A protein surface that mixes oily side chains with acids, bases and amides poses a chemical problem: a binder must cover the oily parts while giving new partners to the polar groups it takes out of water. Here that surface is a patch of helices and loops on a bacterial protein, the nucleotidyltransferase substrate binding protein like protein, and the binder is an antibody Fv.

Target sequence: MLQKIHDKLEKLEKALEKLEFMLSKGIDKDRAYIDSSIQRFEFVFELFWKSLKAFLEYVGKPAIFPRQIFEEAYKGNLIDEEKTWLQMMKDRNQISHSYDESLADDIYNNIKTYLPILKGTFSKLKSLETDLVTNK

Starting Fv: VH: EVQLLESGGGLVQPGGSLRLTCATSGFTFSSYSMSWVRQAPGKGLEWVSSYSHRNDETYYADSVKGRFTISRDNSKSTLSLHMNSLRAEDSALYFCAKLEKPPSGPYVIDSWGQGTLVTVSS VL: DIQMTQSPSTLSASVGDRVTITCRASQSVLVFLAWYQQKPGKAPKLLIYTASKLQSGVPSRFSGSGSGTEFTLTISSLQPDDFATYYCQHSFMVPSTFGQGTKVEIK

Backbone model:
Amino acid sequence: MLQKIHDKLEKLEKALEKLEFMLSKGIDKDRAYIDSSIQRFEFVFELFWKSLKAFLEYVGKPAIFPRQIFEEAYKGNLIDEEKTWLQMMKDRNQISHSYDESLADDIYNNIKTYLPILKGTFSKLKSLETDLVTNK
Amino acid sequence: EVQLLESGGGLVQPGGSLRLTCATSGFTFSSYSMSWVRQAPGKGLEWVSSYSHRNDETYYADSVKGRFTISRDNSKSTLSLHMNSLRAEDSALYFCAKLEKPPSGPYVIDSWGQGTLVTVSS
Amino acid sequence: DIQMTQSPSTLSASVGDRVTITCRASQSVLVFLAWYQQKPGKAPKLLIYTASKLQSGVPSRFSGSGSGTEFTLTISSLQPDDFATYYCQHSFMVPSTFGQGTKVEIK
Repeated sequence: MLQKIHDKLEKLEKALEKLEFMLSKGIDKDRAYIDSSIQRFEFVFELFWKSLKAFLEYVGKPAIFPRQIFEEAYKGNLIDEEKTWLQMMKDRNQISHSYDESLADDIYNNIKTYLPILKGTFSKLKSLETDLVTNK
Repeated sequence: EVQLLESGGGLVQPGGSLRLTCATSGFTFSSYSMSWVRQAPGKGLEWVSSYSHRNDETYYADSVKGRFTISRDNSKSTLSLHMNSLRAEDSALYFCAKLEKPPSGPYVIDSWGQGTLVTVSS
Repeated sequence: DIQMTQSPSTLSASVGDRVTITCRASQSVLVFLAWYQQKPGKAPKLLIYTASKLQSGVPSRFSGSGSGTEFTLTISSLQPDDFATYYCQHSFMVPSTFGQGTKVEIK
């Protein structure tokens, strides 16, 4: 249903705003900004694949697992490339299994490179949701 | 002003080969994906092949896969379609097409050439 | 592959008539649908993209609507210049297929 997509995108927008805010604060000596940015990224990533899952359900192509969801989303032109999203998944999974300050620093730097792609994809999905509502 | 000019069509025997060329101007060629679309006499439009500018990926309709090869030369702003093992059903007017990406969706064809005619007959 | 079916195949109408052409997809294409106009001996011309958005330079009597599997192109008041064949095309996935076409003839 379009309401499910709308609700997911509304939450995703707020989560993206919080991630962008934390990244804009830069690096702090106590590592609080780095750790918060990583936590915000994990939440943003989860909301993204759940949002894509909702679009796939809407078109009758249900997928359960994040890798499958990104593959189907790419095939269905919901996202413009697949490789970066799979790298995000790898980074997110590494965070969940262990903590290491060197790994966290690497992931933090990767998140900075992901942010433009995350924002661009959200804008595309939001525009698509608006068009679906307008053409209902 | 966007201009697309196809050439290289002609009469060819079954099993033969042709190379179609699309000369382009009026836009930054390397920044846009391109397609070939064909139309058999008295018939509708059929997508044949696309070239993605972002990753240099190529795509083909099942009916031409393995026989046709799309390529481009950014330095000459030209798109090509190399056609091998031609069949009677490949007879058509072949259009060069420029793709544009709207904000919410995938590519659409926003400019078409006039076409070049390919006739495959014995 | 996604099949695109247009109806009717041919229609006859008078100048001033409201004309509606339908396009049905065998599975959802969201709003990733375009409409093209082709006059005899000419290349196609983009009319509508993203189901309902009017291409620059296209008269406002043309409109598109629909999402998912059902789409319409409407000409609100048919003009002599609108005699042509109309095609829908999805771009949801490869292959990006066209409908069979709808020929609009002036009665």

HC and LC mark residues of the antibody's heavy and light chains, and numbering is sequential along each chain. All structures and binding effects come from computer modelling, and none is measured. Each candidate is made from the current lead, the best design so far.

Problem: The first candidate carries LC S52G, K53S and F92Y. LC S52 hydrogen-bonds to target N135, LC K53 forms a salt bridge with target D131, and LC F92 rests on target G76 while making a backbone hydrogen bond to N77. What happens to binding?

Solution: The set is predicted to weaken binding greatly, so the starting design stays the lead. No reliable bound structure emerges. Losing the two polar side-chain contacts is a plausible cause, though the tyrosine may also contribute.

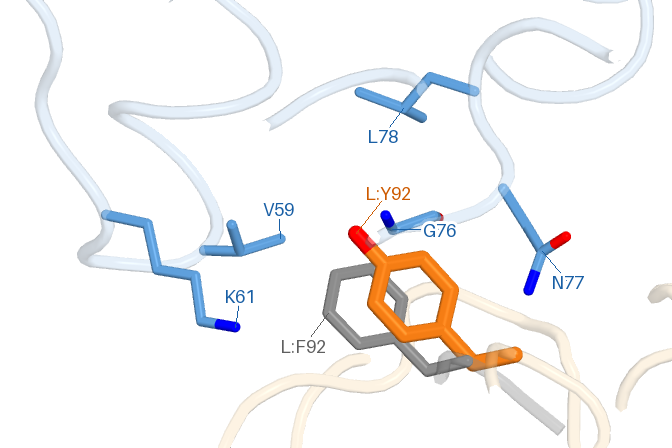
LC F92Y is overlaid on the earlier design's pose near target V59, K61 and G76, with the old side chain gray, the new one orange and target residues blue. Here and below, any dashes link polar atoms that lie close in one sampled model; the text counts only contacts that most of the models share.

Problem: LC S52F changes the serine bonded to target N135, and LC S91T changes a residue with a backbone hydrogen bond to target N77. How does the pair fare?

Solution: It is predicted to weaken binding and is dropped. The model cannot place this candidate with confidence. Both replacements are bulkier than serine, so either might crowd the interface, and phenylalanine has no hydroxyl to offer N135.

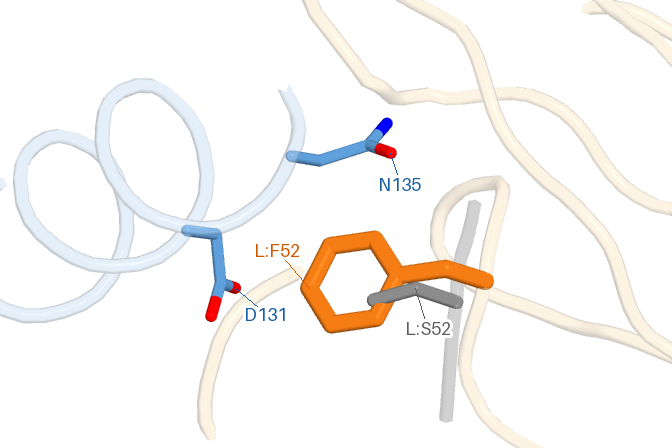
LC S52F is shown beside target D131 and N135.

Problem: What follows from LC L30M, F32E and S91K? LC L30 nestles among target Y58, V59, L128 and L132, LC F32 lies against target N77 and L128, and LC S91 has its backbone bond to N77.

Solution: Predicted binding weakens sharply, and the current lead stands. The new contacts are uncertain, but putting charges in or near a hydrophobic patch probably costs hydration with little in return.

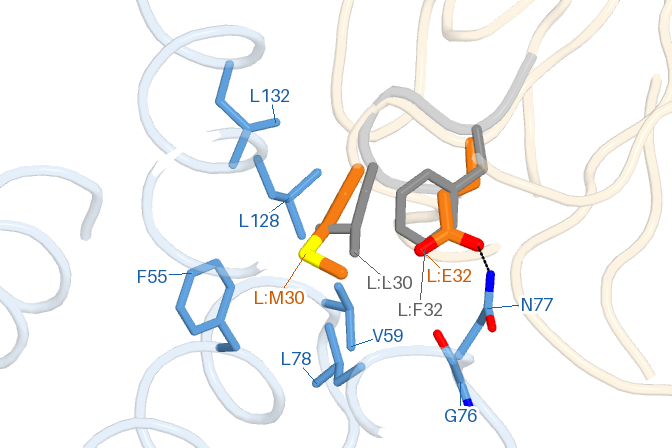
LC L30M and F32E appear with target V59, N77, L128 and L132.

Problem: A candidate combines HC E57P, HC K101R and LC S91P. HC E57 hydrogen-bonds to target Y74, HC K101 pairs with target D80 near the like-charged K124, and LC S91 bonds to target N77. Which way does binding move?

Solution: These mutations are predicted to weaken binding, and none is kept. There is no dependable pose to inspect. Either proline could distort its loop, and HC P57 cannot supply a side-chain hydrogen bond.

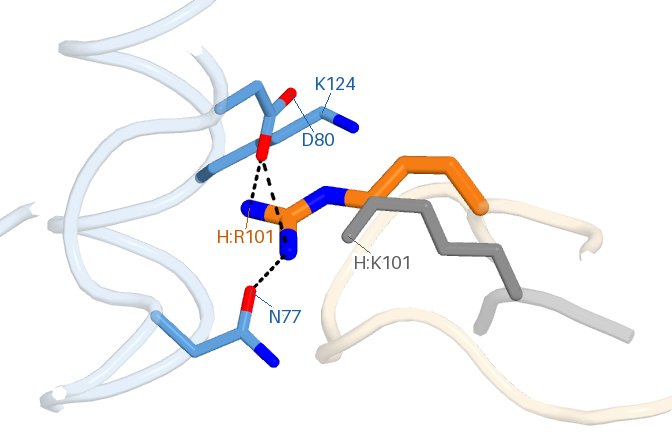
HC K101R is drawn with target N77, D80 and K124.

Problem: HC S31D and S52R alter serines with no stable target contact, while HC K101R alters the partner of target D80. What is the effect?

Solution: The trio is predicted to strengthen binding and becomes the current lead. HC R52 lies against target Y74 and hydrogen-bonds to both Y74 and N77. HC R101 preserves the salt bridge, and HC D31 makes no lasting contact. The longer reach of HC R52 is a reasonable explanation, although no candidate isolates it.

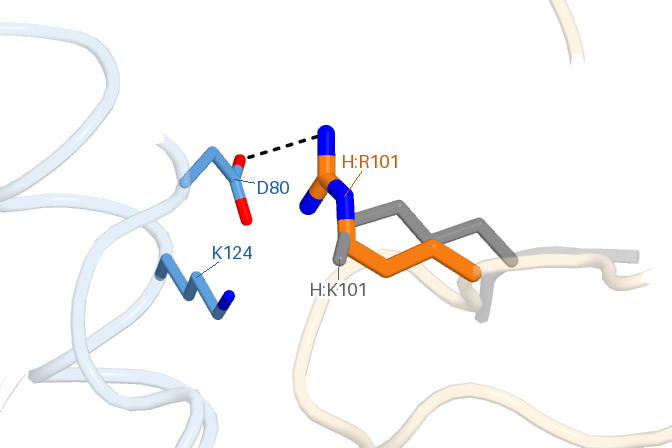
HC K101R is shown near target D80 and K124.

Problem: HC R54 rests against target D80, and LC V94 just grazes target K75. What do HC R54I and LC V94T do?

Solution: Predicted binding is essentially unchanged, so the current lead remains. Both new residues make the same contacts as the old ones, which suggests that HC position 54 does not need a positive charge.

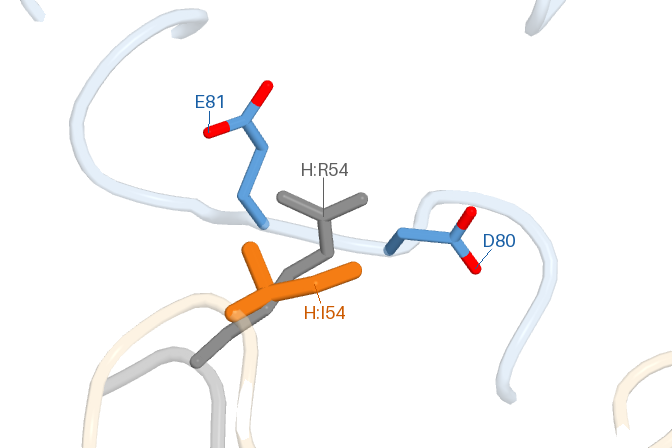
HC R54I appears beside target D80 and E81.

Problem: HC R54I, again at the contact with target D80, now comes with HC P106S. The proline touches target N77 in the starting design but has no steady contact in the current lead. How does this pairing compare?

Solution: It is predicted to strengthen binding, and both mutations are carried forward. HC I54 still meets D80, HC S106 hydrogen-bonds to N77, and HC R101 gains a bond to the N77 backbone, while LC T50 loses touch with target D131. Since the previous pairing is neutral, the added bonding around N77 seems the likelier cause.

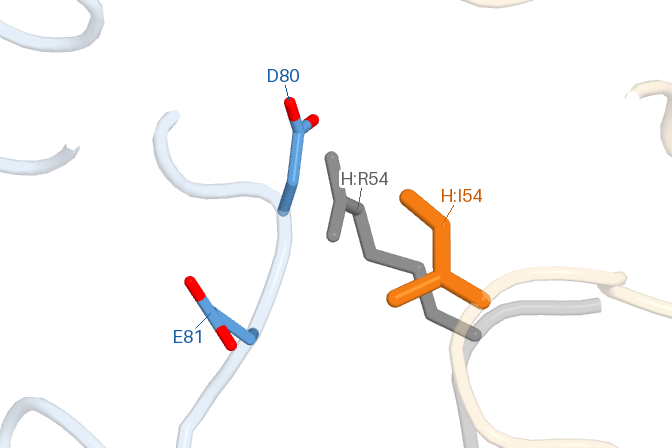
HC R54I is pictured with target D80 and E81.

Problem: HC N55 hydrogen-bonds to target Y74, HC S104 bonds to target D131 while touching S127, and HC S106 bonds to target N77. What comes of HC N55D, S104D and S106L?

Solution: Binding is predicted to weaken severely, and the candidate is discarded. Its placement is unresolved, but an aspartate near D131 could be repelled, and leucine cannot reproduce a serine hydroxyl's hydrogen bond.

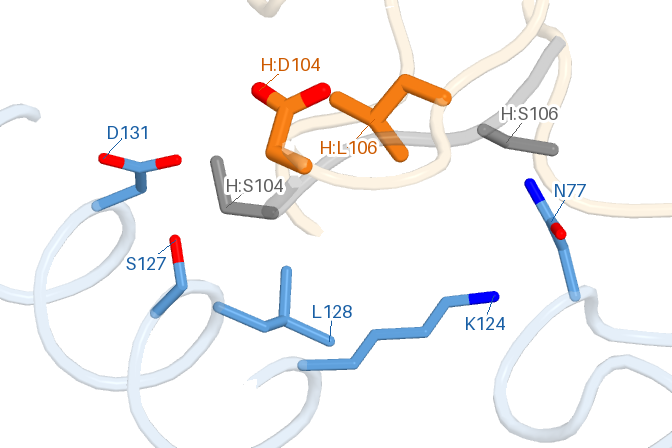
HC S104D and S106L are shown with target N77, S127 and D131.

Problem: Consider HC P103L, HC S104R and LC S28R. HC P103 brushes target K124, HC S104 contacts target S127 and D131, and LC S28 sits against target V59. What does the model expect?

Solution: It predicts much weaker binding, leaving the current lead in place. No trustworthy pose shows why. Arginine might complement D131 in charge, but all three replacements are larger and may not fit.

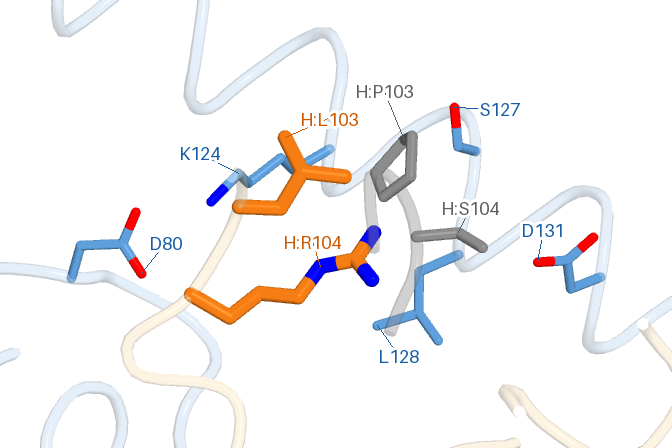
HC S104R and P103L are overlaid on the earlier design's pose near target K124, S127 and D131.

Problem: HC E57 touches and hydrogen-bonds to target Y74, LC L30 covers the hydrophobic patch around target V59 and L128, and LC S52 bonds to target N135. How do HC E57M, LC L30I and LC S52Q fare?

Solution: Together they are predicted to weaken binding markedly and are set aside. With the bound arrangement uncertain, possible causes include the lost acid beside Y74, isoleucine's different branching and glutamine's extra length.

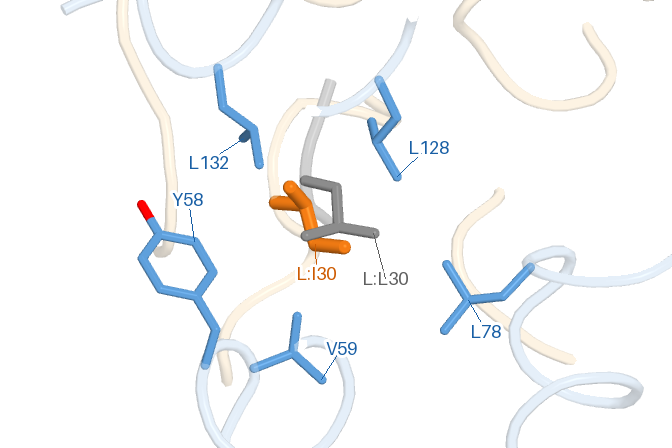
LC L30I is drawn among target Y58, V59, L128 and L132.

Problem: HC E57D and Y59F change residues that hydrogen-bond to target Y74, and LC S96E changes one with no regular contact. What is the result?

Solution: This set is predicted to strengthen binding and becomes the current lead. HC D57 keeps the bond to Y74, HC F59 lies against that tyrosine, and HC N55 now touches target E81. LC E96 gains a hydrogen bond to target N77 as HC R52 loses its own. A better fit around Y74 and N77 may be responsible, but the contributions cannot be separated.

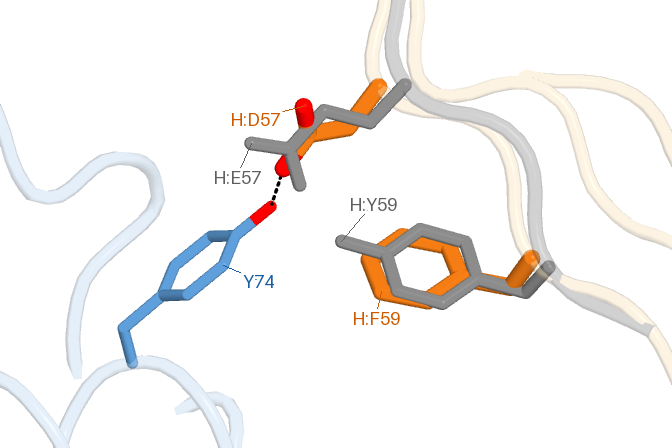
HC E57D and Y59F appear with target Y74.

Problem: HC F59Y returns a hydroxyl to the ring resting on target Y74, and LC V94T changes the valine skimming target K75. Does binding shift?

Solution: Predicted binding holds about level, and the current lead is retained. HC Y59 both touches and bonds to Y74, HC R52 regains target N77, and LC T94 has no stable contact. The extra hydrogen bonds may merely replace bonds to water, and either aromatic ring appears acceptable.

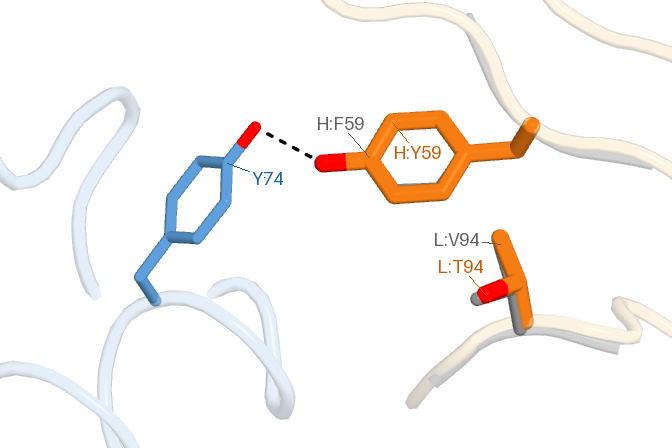
HC F59Y and LC V94T are shown with target Y74.

Problem: HC T58I, P102S and V108S all replace residues that have no steady contact with the target. What do they do to binding?

Solution: They are predicted to strengthen it, and all three are kept. None gains a contact itself. Elsewhere, HC N55 trades its bond to target Y74 for one to the D80 backbone, HC S104 reaches target L128, and LC T50 returns to target D131. HC R101 and Y107 lose contacts with target N77. The loops may settle differently, but the contacts alone do not explain the gain.

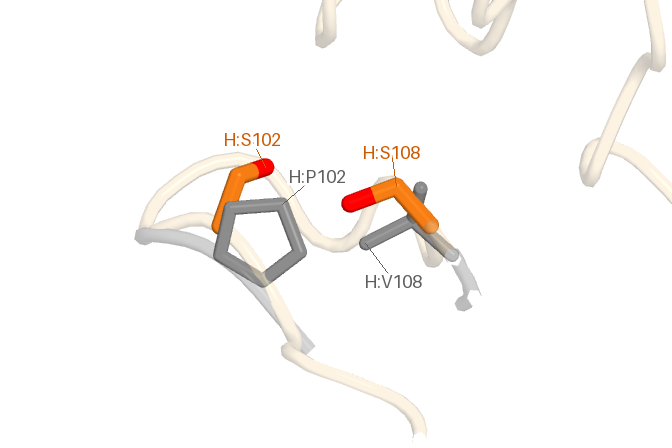
HC P102S and V108S are shown, with no target residue near enough to draw.

Problem: HC N55 bonds to the backbone of target D80 and touches E81, while HC S104 bonds to target D131 and touches S127 and L128. What about HC N55R with S104D?

Solution: Weaker binding is predicted, so neither is adopted. HC R55 still touches E81 but loses the backbone bond. HC D104 keeps its packing but puts a negative charge beside D131 in place of a hydrogen bond. Either change could account for the decline.

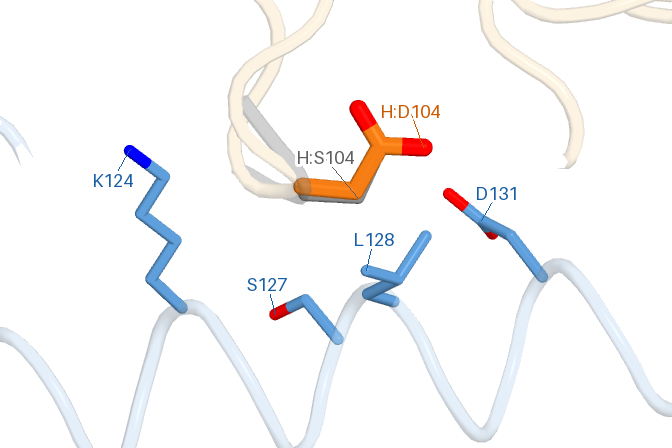
HC S104D is drawn with target S127, L128 and D131.

Problem: HC F59 lies against target Y74, and HC R101 forms the salt bridge with target D80, close to K124. How do HC F59I and R101N affect binding?

Solution: The pair is predicted to weaken binding greatly and is rejected. Neither new residue holds a target contact. HC N55 switches from the D80 backbone back to Y74, and HC S104 slips off target S127 and L128, although HC Y107 regains target N77. Removing the ring and the salt bridge together probably loosens the neighbouring contacts too.

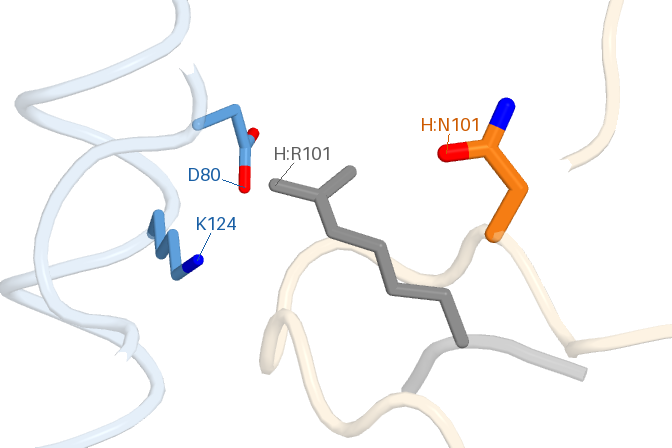
HC R101N appears near target D80 and K124.

The best design overall carries HC S31D, S52R, R54I, E57D, T58I, Y59F, K101R, P102S, P106S and V108S, plus LC S96E. Its interface is confidently modelled, and it is predicted to bind far more strongly than the starting Fv.

Final Fv: VH: EVQLLESGGGLVQPGGSLRLTCATSGFTFSDYSMSWVRQAPGKGLEWVSSYRHINDDIFYADSVKGRFTISRDNSKSTLSLHMNSLRAEDSALYFCAKLERSPSGSYSIDSWGQGTLVTVSS VL: DIQMTQSPSTLSASVGDRVTITCRASQSVLVFLAWYQQKPGKAPKLLIYTASKLQSGVPSRFSGSGSGTEFTLTISSLQPDDFATYYCQHSFMVPETFGQGTKVEIK

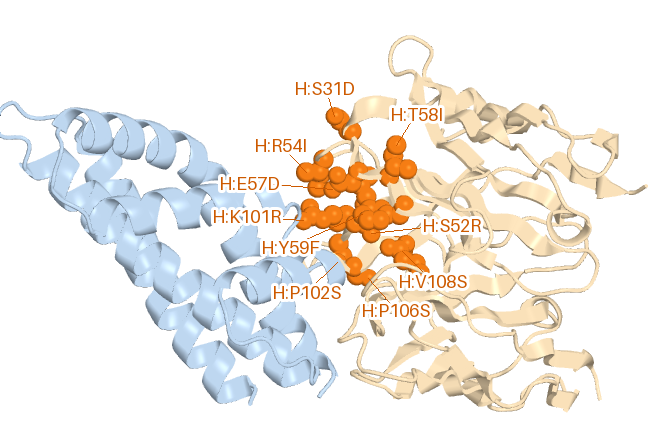
The whole final complex is shown with the target pale blue, the binder pale orange and side chains that differ from the start as orange spheres.

The predictions favor a light chain that keeps its original contacts: hydrophobic LC L30, V31 and F32 over the patch around target V59, L128 and L132, positive LC K53 at target D131, small polar LC S52 at target N135, and LC S91 at target N77. In the heavy chain, they favor an acid at position 57 and an aromatic ring at 59 beside target Y74, arginine at 52 reaching target N77, and a positive residue at 101 paired with target D80. Compact hydrogen-bonding residues suit HC N55, at the D80 backbone, and HC S104, at D131.

HC S106 and LC E96 also accompany predicted gains, though their bonds to N77 are not among the final model's contacts, and mutations outside the contact surface can help as well. The predictions disfavor charge near the hydrophobic patch, an acidic or bulky residue at HC 104, and losing the HC 59 ring together with the HC 101 charge. Because every candidate changes several residues, these preferences are firmer for the combinations than for any single position.